A nanobody against a DUF2796 domain-containing protein

The target was a DUF2796 domain-containing protein: MRYLKPVFPLLMTSALSAPVLAAGAHVHGRADLEIAVEAGRLEIRLAGPLDGFVGFEHRPRDDAQRAALAAALAALEAPGRLVEPVAEAGCRLTAADVAEPFHHDDHHDDHADPDGHAELEAEWRFTCASPDALSAITVRLGERFPRLERLEAVFVGPAGQGATTLPGGHGRVELR

The starting nanobody, numbered sequentially rather than by an antibody scheme, was: EVQLVESGGGLVQAGGSLRLSCVASGILARLFDYAWYRQPPGNERDWVATIRGKKTKYADSVKGRFTVSRDNAKNTLYLQMNSLEPEDTATYYCWDGLRKIWGQGTLVTVSS

Folding the sequences together gives this model.
Amino acid sequence: MRYLKPVFPLLMTSALSAPVLAAGAHVHGRADLEIAVEAGRLEIRLAGPLDGFVGFEHRPRDDAQRAALAAALAALEAPGRLVEPVAEAGCRLTAADVAEPFHHDDHHDDHADPDGHAELEAEWRFTCASPDALSAITVRLGERFPRLERLEAVFVGPAGQGATTLPGGHGRVELR
Amino acid sequence: EVQLVESGGGLVQAGGSLRLSCVASGILARLFDYAWYRQPPGNERDWVATIRGKKTKYADSVKGRFTVSRDNAKNTLYLQMNSLEPEDTATYYCWDGLRKIWGQGTLVTVSS
């Protein structure tokens, strides 16, 4: 992430020197949630710094950290109500893919995240029986992962597109 | 409906450079793939490069010569093409992996 231009003088005065970092750097406690809706299919993707899920960003160094990572991956493999489309849409989870947070980057021409910090990534696919009723998704990720301080949600679907911020990593995303 | 519009194609001599743009009329996703493909005259559409967020991948034939990038504020993808060869002559298309749509293409002709 690139730095913001200095045309906004105020506050990058930065009492927040772990700044909002405006850089290609990751921001602790922040994750991205992206939602794609098409013809009865719903795809949701999550990515963010590993710290927000387990409290560390390095390869696990002891059994407690290995257990914490395994538990986070397991919770995302079976998200249940953590990511819940409105009941009226009749959505059924058909696939869940949670990526290993420690990427192998032996391809010098294919650049990984330039910061080198571990990220957790998940993808969920649903089939919805009543897609016209899919008006919203309730997100409870911050309840399971209290270190998630905010989610930046984006949706794209037949009713349009939009963006919203979920403070605390929980809330309702209106899909209109 | 979101559309992708490529531009920047043209006639260039071998060894030259061009920068292609692909402007989306909607938000570029960070967690879905965007790609460049090319279709040489009379041939199949071949993959050139992919970008997903900051992660990039390239076909072997273009590595070191082509660079894919994006400007999210402008909803624009770029393909910087350097050291062009006659074999790079093709119509270049961008592809949006979130919406699964193609642009209409921009023609690049590399003369010897």

All structures and outcomes described here were predicted by computation, and none was measured.

Round 1 made the mutation K54->E in the binder's CDR2, where the lysine only grazed target A25. Next to the starting template, the variant was predicted to bind about equally well, and it was not kept. The pose shifted and E54 found no lasting partner, which suggests that charge mattered little at this peripheral position.

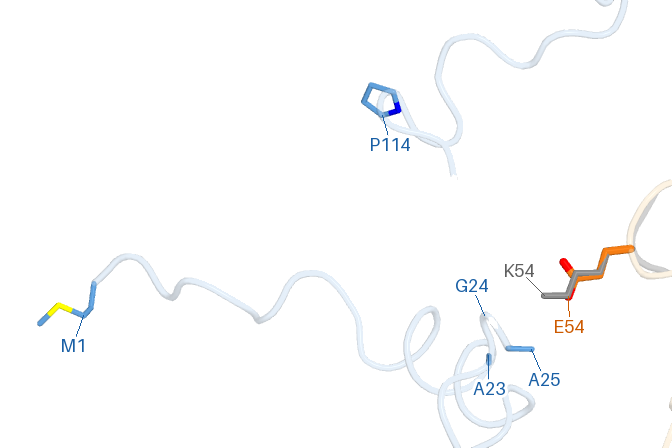
K54->E near target A23, G24 and A25, with the old side chain gray, the new one orange and target residues blue. Throughout, dashed lines are the polar contacts of just the one model drawn; only those that persist from model to model count as bonds in the text.

Round 2 combined I27->W and L31->R in CDR1. I27 had no steady contact, while L31 lay against target D32, E34, R45, L46 and A47 and made backbone hydrogen bonds to E34 and R45. The variant's predicted affinity was lower than the template's, and it was dropped. In a different pose, W27 met target L16 and V154, while R31 formed salt bridges with target D32 and E119 but no longer touched L46. The new charge pairs may not have repaid the altered packing, though either mutation could have been responsible.

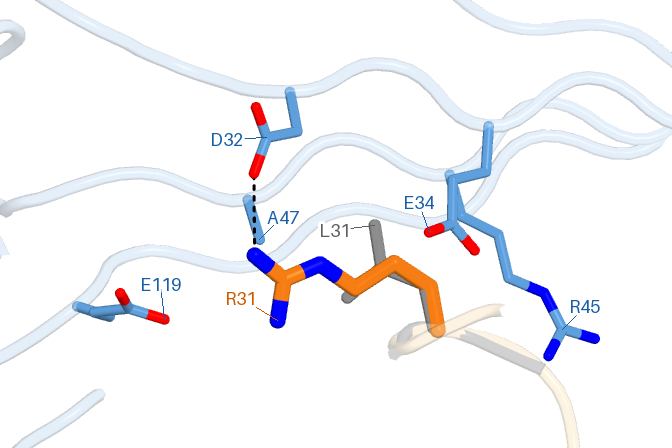
L31->R with target D32, E34, R45 and E119, the old binder laid onto the new pose.

Round 3 tried R30->K in CDR1, where the arginine had a salt bridge with target D32 and a backbone hydrogen bond to target E34. Applied to the template, the mutation favored predicted binding and was carried forward. In a shifted pose, K30 kept both interactions and also came near the like charge of the target's own R30. These contacts did not explain the gain.

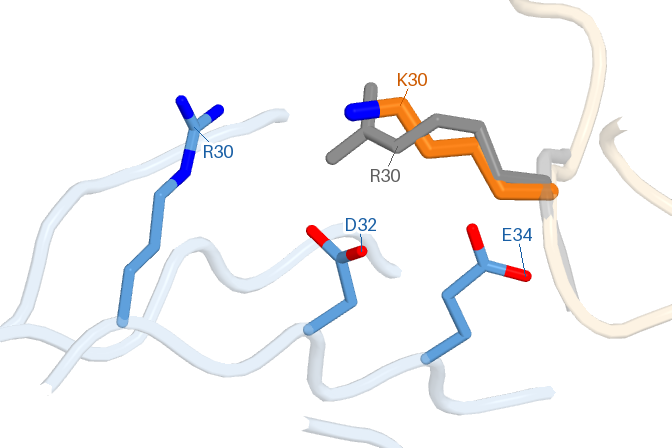
Binder R30->K with target R30, D32 and E34, the old binder laid onto the new pose.

Round 4 paired L98->M and K100->R in CDR3. L98 rested on target A36 and V156, and K100 scarcely reached target E38. The pair registered a predicted affinity gain and entered the template. The pose shifted, with M98 covering the same hydrophobic residues, while R100 formed a salt bridge with E38 and lay against target R41 despite their like charges. Arginine's longer reach may have helped, but neither mutation was tested alone.

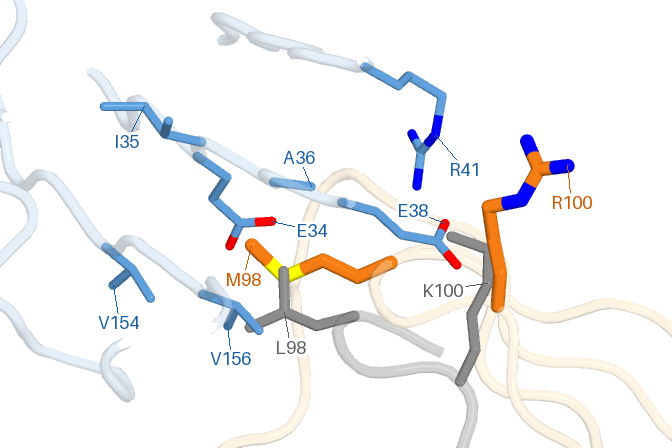
L98->M and K100->R with target A36, E38, R41 and V156.

Round 5 introduced A29->L in CDR1 and T56->F in CDR2, where the old residues brushed target E34 and D109, respectively. The mutations had essentially no effect on predicted binding, so the template stood. L29 packed against target E34, V154 and V156, while F56 had no stable contact. Binder I27 gained contacts with target V154 and Q161, but binder L31 lost its packing on D32, R99 its hydrogen bond to Q161 and R100 its salt bridge with E38. Gains and losses plausibly cancelled.

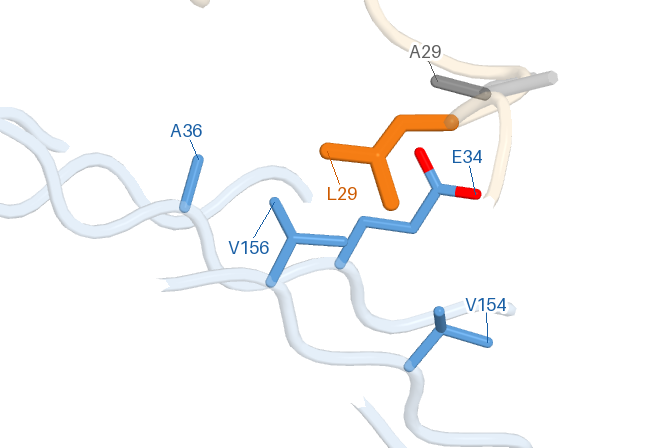
A29->L with target E34, A36, V154 and V156.

Round 6 made G26->M and L31->E in CDR1. G26 lightly touched target Q161, and L31 sat across the target strands bearing D32, E34 and R45 to A47. Next to the template, the variant was predicted to bind far worse and was discarded. It could not be placed reliably on the target. A carboxylate beside the acidic D32 and E34 would probably be repelled, although M26 may have contributed.

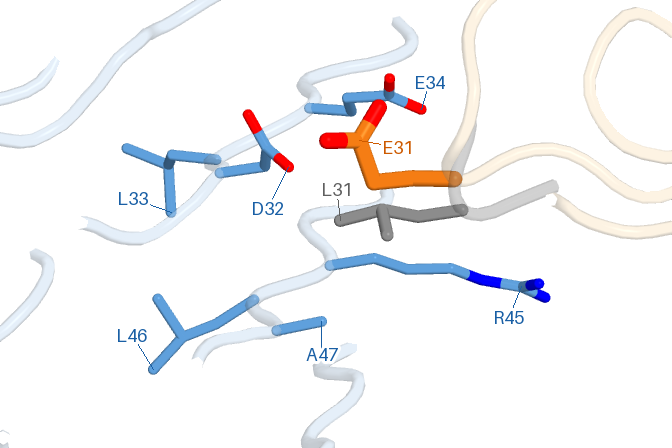
L31->E with target D32, E34, R45 and A47, the variant laid onto the earlier design's pose.

Round 7 tested R52->N and K55->I in CDR2. R52 stood near the like charge of target R45, and K55 formed a salt bridge with target E121. Computed affinity fell below that of the template, which was retained. In a shifted pose, N52 hardly reached R45 and I55 held no contact. Losing the salt bridge may have outweighed any relief from repulsion.

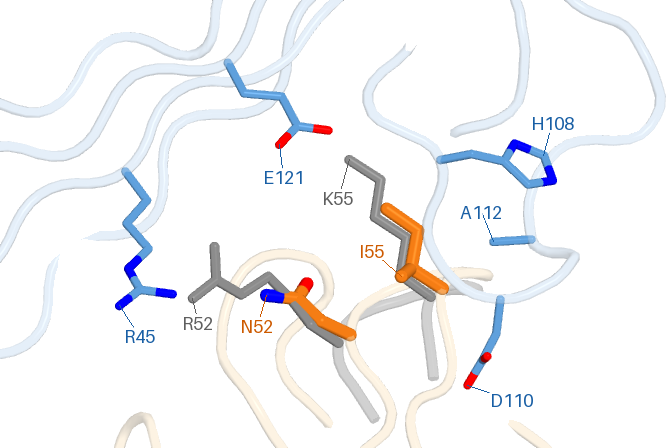
R52->N and K55->I with target R45 and E121.

Round 8 joined G26->S in CDR1 with R99->M in CDR3. G26 grazed target Q161, while R99 hydrogen-bonded to that residue and leaned on target V156. Applied to the template, the pair favored binding in the prediction and was adopted. S26 only skimmed V156 and Q161, and M99 packed against target V156 and G157. Binder I27 now settled onto target V154 and V156 and made a backbone hydrogen bond to Q161, while binder R100 lost its salt bridge with E38. Fuller hydrophobic coverage of the valines was a plausible cause, though it could not be assigned to either mutation.

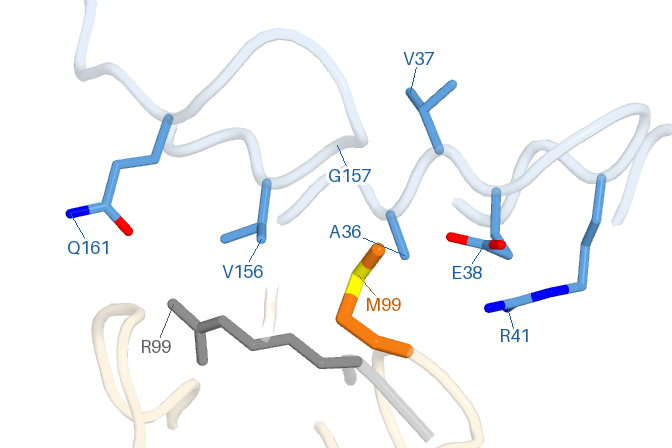
R99->M with target V156, G157 and Q161.

Round 9 made I27->L and F32->G in CDR1. I27 contacted target V154, V156 and Q161, and F32 lay over target E34, A36, E43 and R45. The prediction flagged a large affinity loss, and neither mutation was kept. No dependable pose emerged. Glycine removed the whole aromatic side chain and may have loosened the loop, but the leucine's share was unknown.

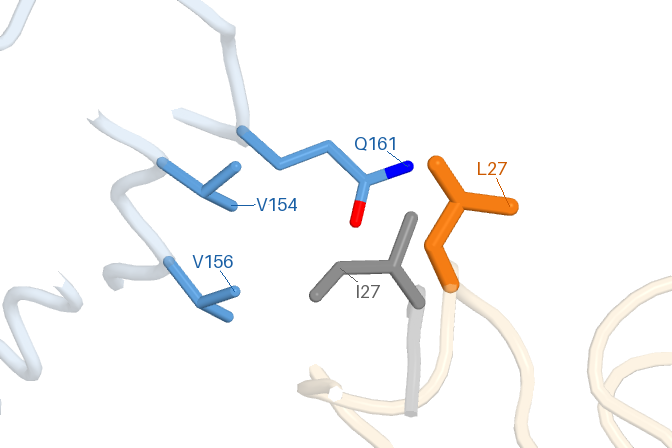
I27->L with target V154, V156 and Q161, the variant laid onto the earlier design's pose.

Round 10 combined L31->F and F32->D, replacing the binder residues that together covered target D32, E34, A36, E43 and R45 to A47. The mutations greatly weakened predicted binding and were rejected. The binding mode was uncertain, so contacts offered no explanation. A ring may have crowded position 31, or the aspartate may have been repelled by the target's acids.

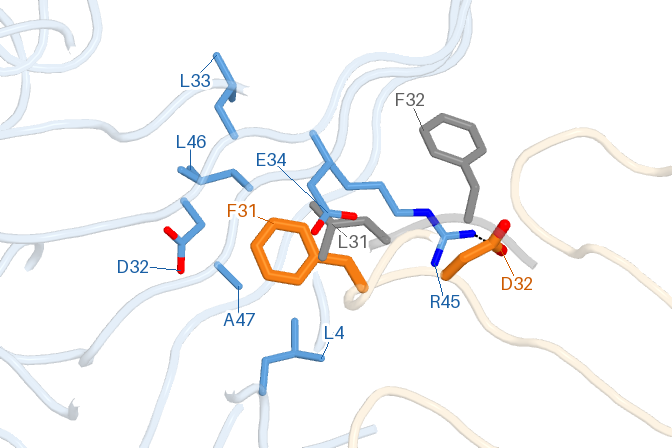
Binder L31->F and F32->D with target D32, E34, R45 and A47.

Round 11 tested F32->D alone, replacing the ring that rested on target E34, A36, E43 and R45. Next to the template, which stayed in place, this variant was expected to bind far worse. Again no reliable pose was found. This mutation was thus sufficient for a large loss, probably because it removed a broad packing surface and set a negative charge near two glutamates.

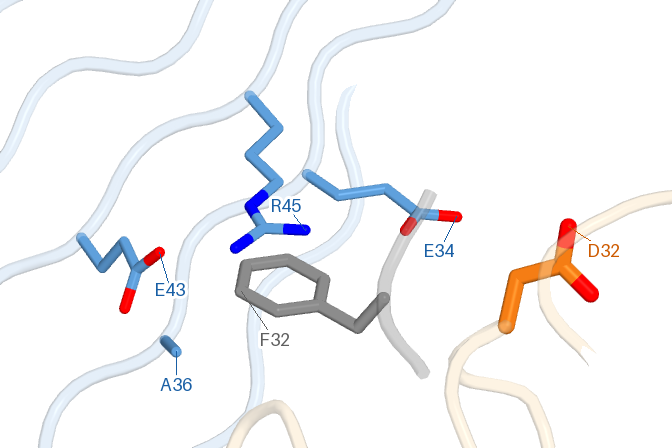
F32->D with target E34, A36, E43 and R45, the variant laid onto the earlier design's pose.

Round 12 tried F32->Q, offering a neutral amide to the same target residues. Modelled affinity was far lower than the template's, and phenylalanine stayed. In a shifted pose, Q32 made only glancing contact with target E34 and R45, and binder L31 lost its packing on target D32. Since an uncharged replacement also fared badly, loss of the ring's packing seemed a better general explanation than repulsion.

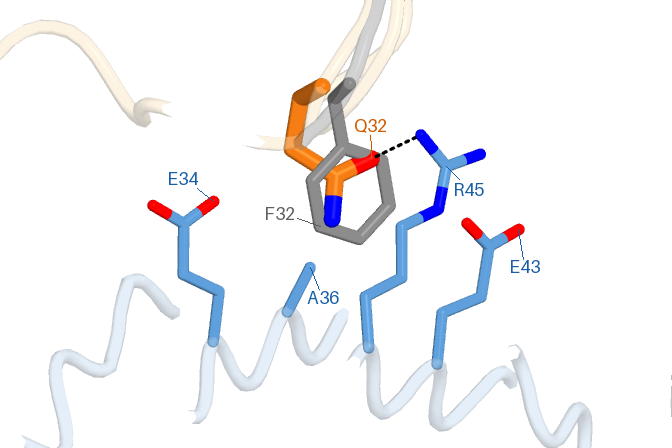
F32->Q with target E34, A36, E43 and R45.

Round 13 paired L31->A with R100->M. L31 filled its site between target D32 and A47, while R100 lay against target R41 and by now formed a salt bridge with target E43. Applied to the template, the pair strongly disfavored predicted binding and was set aside. The pose shifted, and A31 kept the backbone hydrogen bonds but packed only against target R45. M100 still touched R41 but had no salt bridge, and binder K55 lost its own with target E121. Backbone bonds apparently could not make up for the missing side-chain packing and charge pairs.

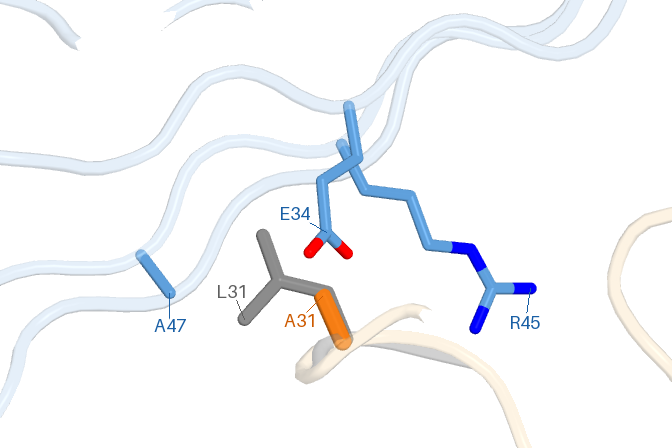
L31->A with target E34, R45 and A47, the old binder laid onto the new pose.

Round 14 made R52->W and R100->N. In the current template, R52 paired with target E123 near R45, and R100 with target E43 beside R41. The calculation signalled a large affinity loss, leaving the template unchanged. The variant had no trustworthy pose. Both salt bridges may have been valuable despite the neighboring positive charges, or tryptophan may have been too bulky.

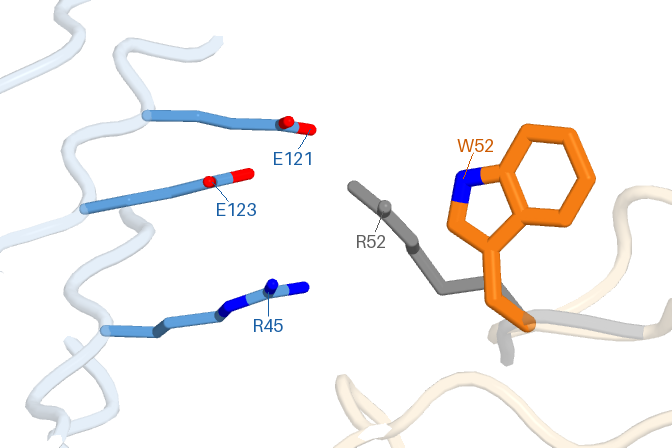
R52->W with target R45, E121 and E123, the variant laid onto the earlier design's pose.

Round 15 combined L31->I and F32->L, at the CDR1 positions that shared target E34 and R45. The mutations sharply weakened predicted binding and were not adopted. No well-defined complex emerged. Both replacements were hydrophobic, which suggests that shape mattered at one or both positions.

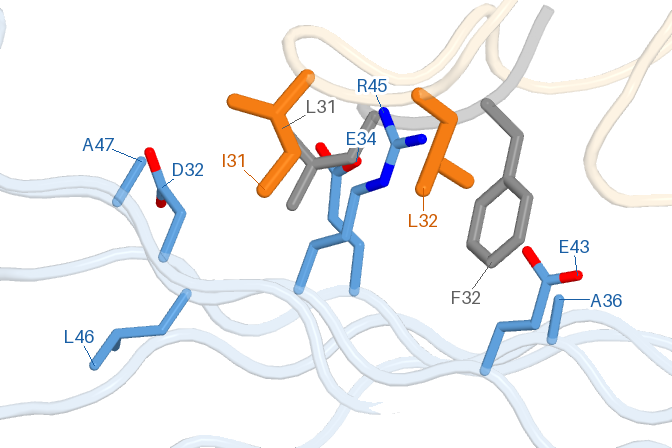
L31->I and F32->L with target D32, E34, A36, E43 and R45.

The best design was the template from round 8, carrying G26->S, R30->K, L98->M, R99->M and K100->R. It had a confidently modelled interface and was predicted to bind far better than the start. Its sequence was: EVQLVESGGGLVQAGGSLRLSCVASSILAKLFDYAWYRQPPGNERDWVATIRGKKTKYADSVKGRFTVSRDNAKNTLYLQMNSLEPEDTATYYCWDGMMRIWGQGTLVTVSS

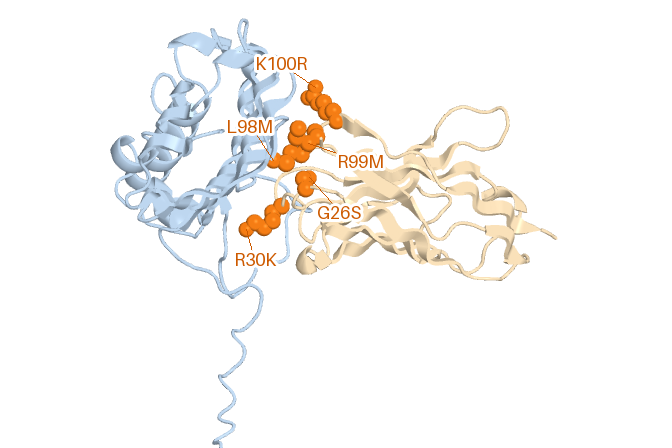
The final complex, with the target pale blue, the binder pale orange and side chains that differ from the start as orange spheres.

The predictions favored a binder that laid CDR1 across the target's strands, with leucine at 31, phenylalanine at 32 and backbone hydrogen bonds to target E34 and R45. Beside this core, they favored hydrophobic side chains, as in binder I27, M98 and M99, over the target patch of A36, V154 and V156. Basic binder residues met the surrounding target acids: K30 with D32, R52 with E123, K55 with E121 and R100 with E43. Of these, only position 30 was varied alone, and there lysine was preferred to arginine.

Binder positions 29, 54 and 56 tolerated the replacements tried, without predicted benefit. The predictions argued against stripping away the basic residues at 52, 55 and 100, although these were removed only in combinations. Above all, they disfavored an acidic or polar residue in place of F32. Every variant that altered L31 or F32 fared worse, even with conservative replacements, though L31 was never changed on its own.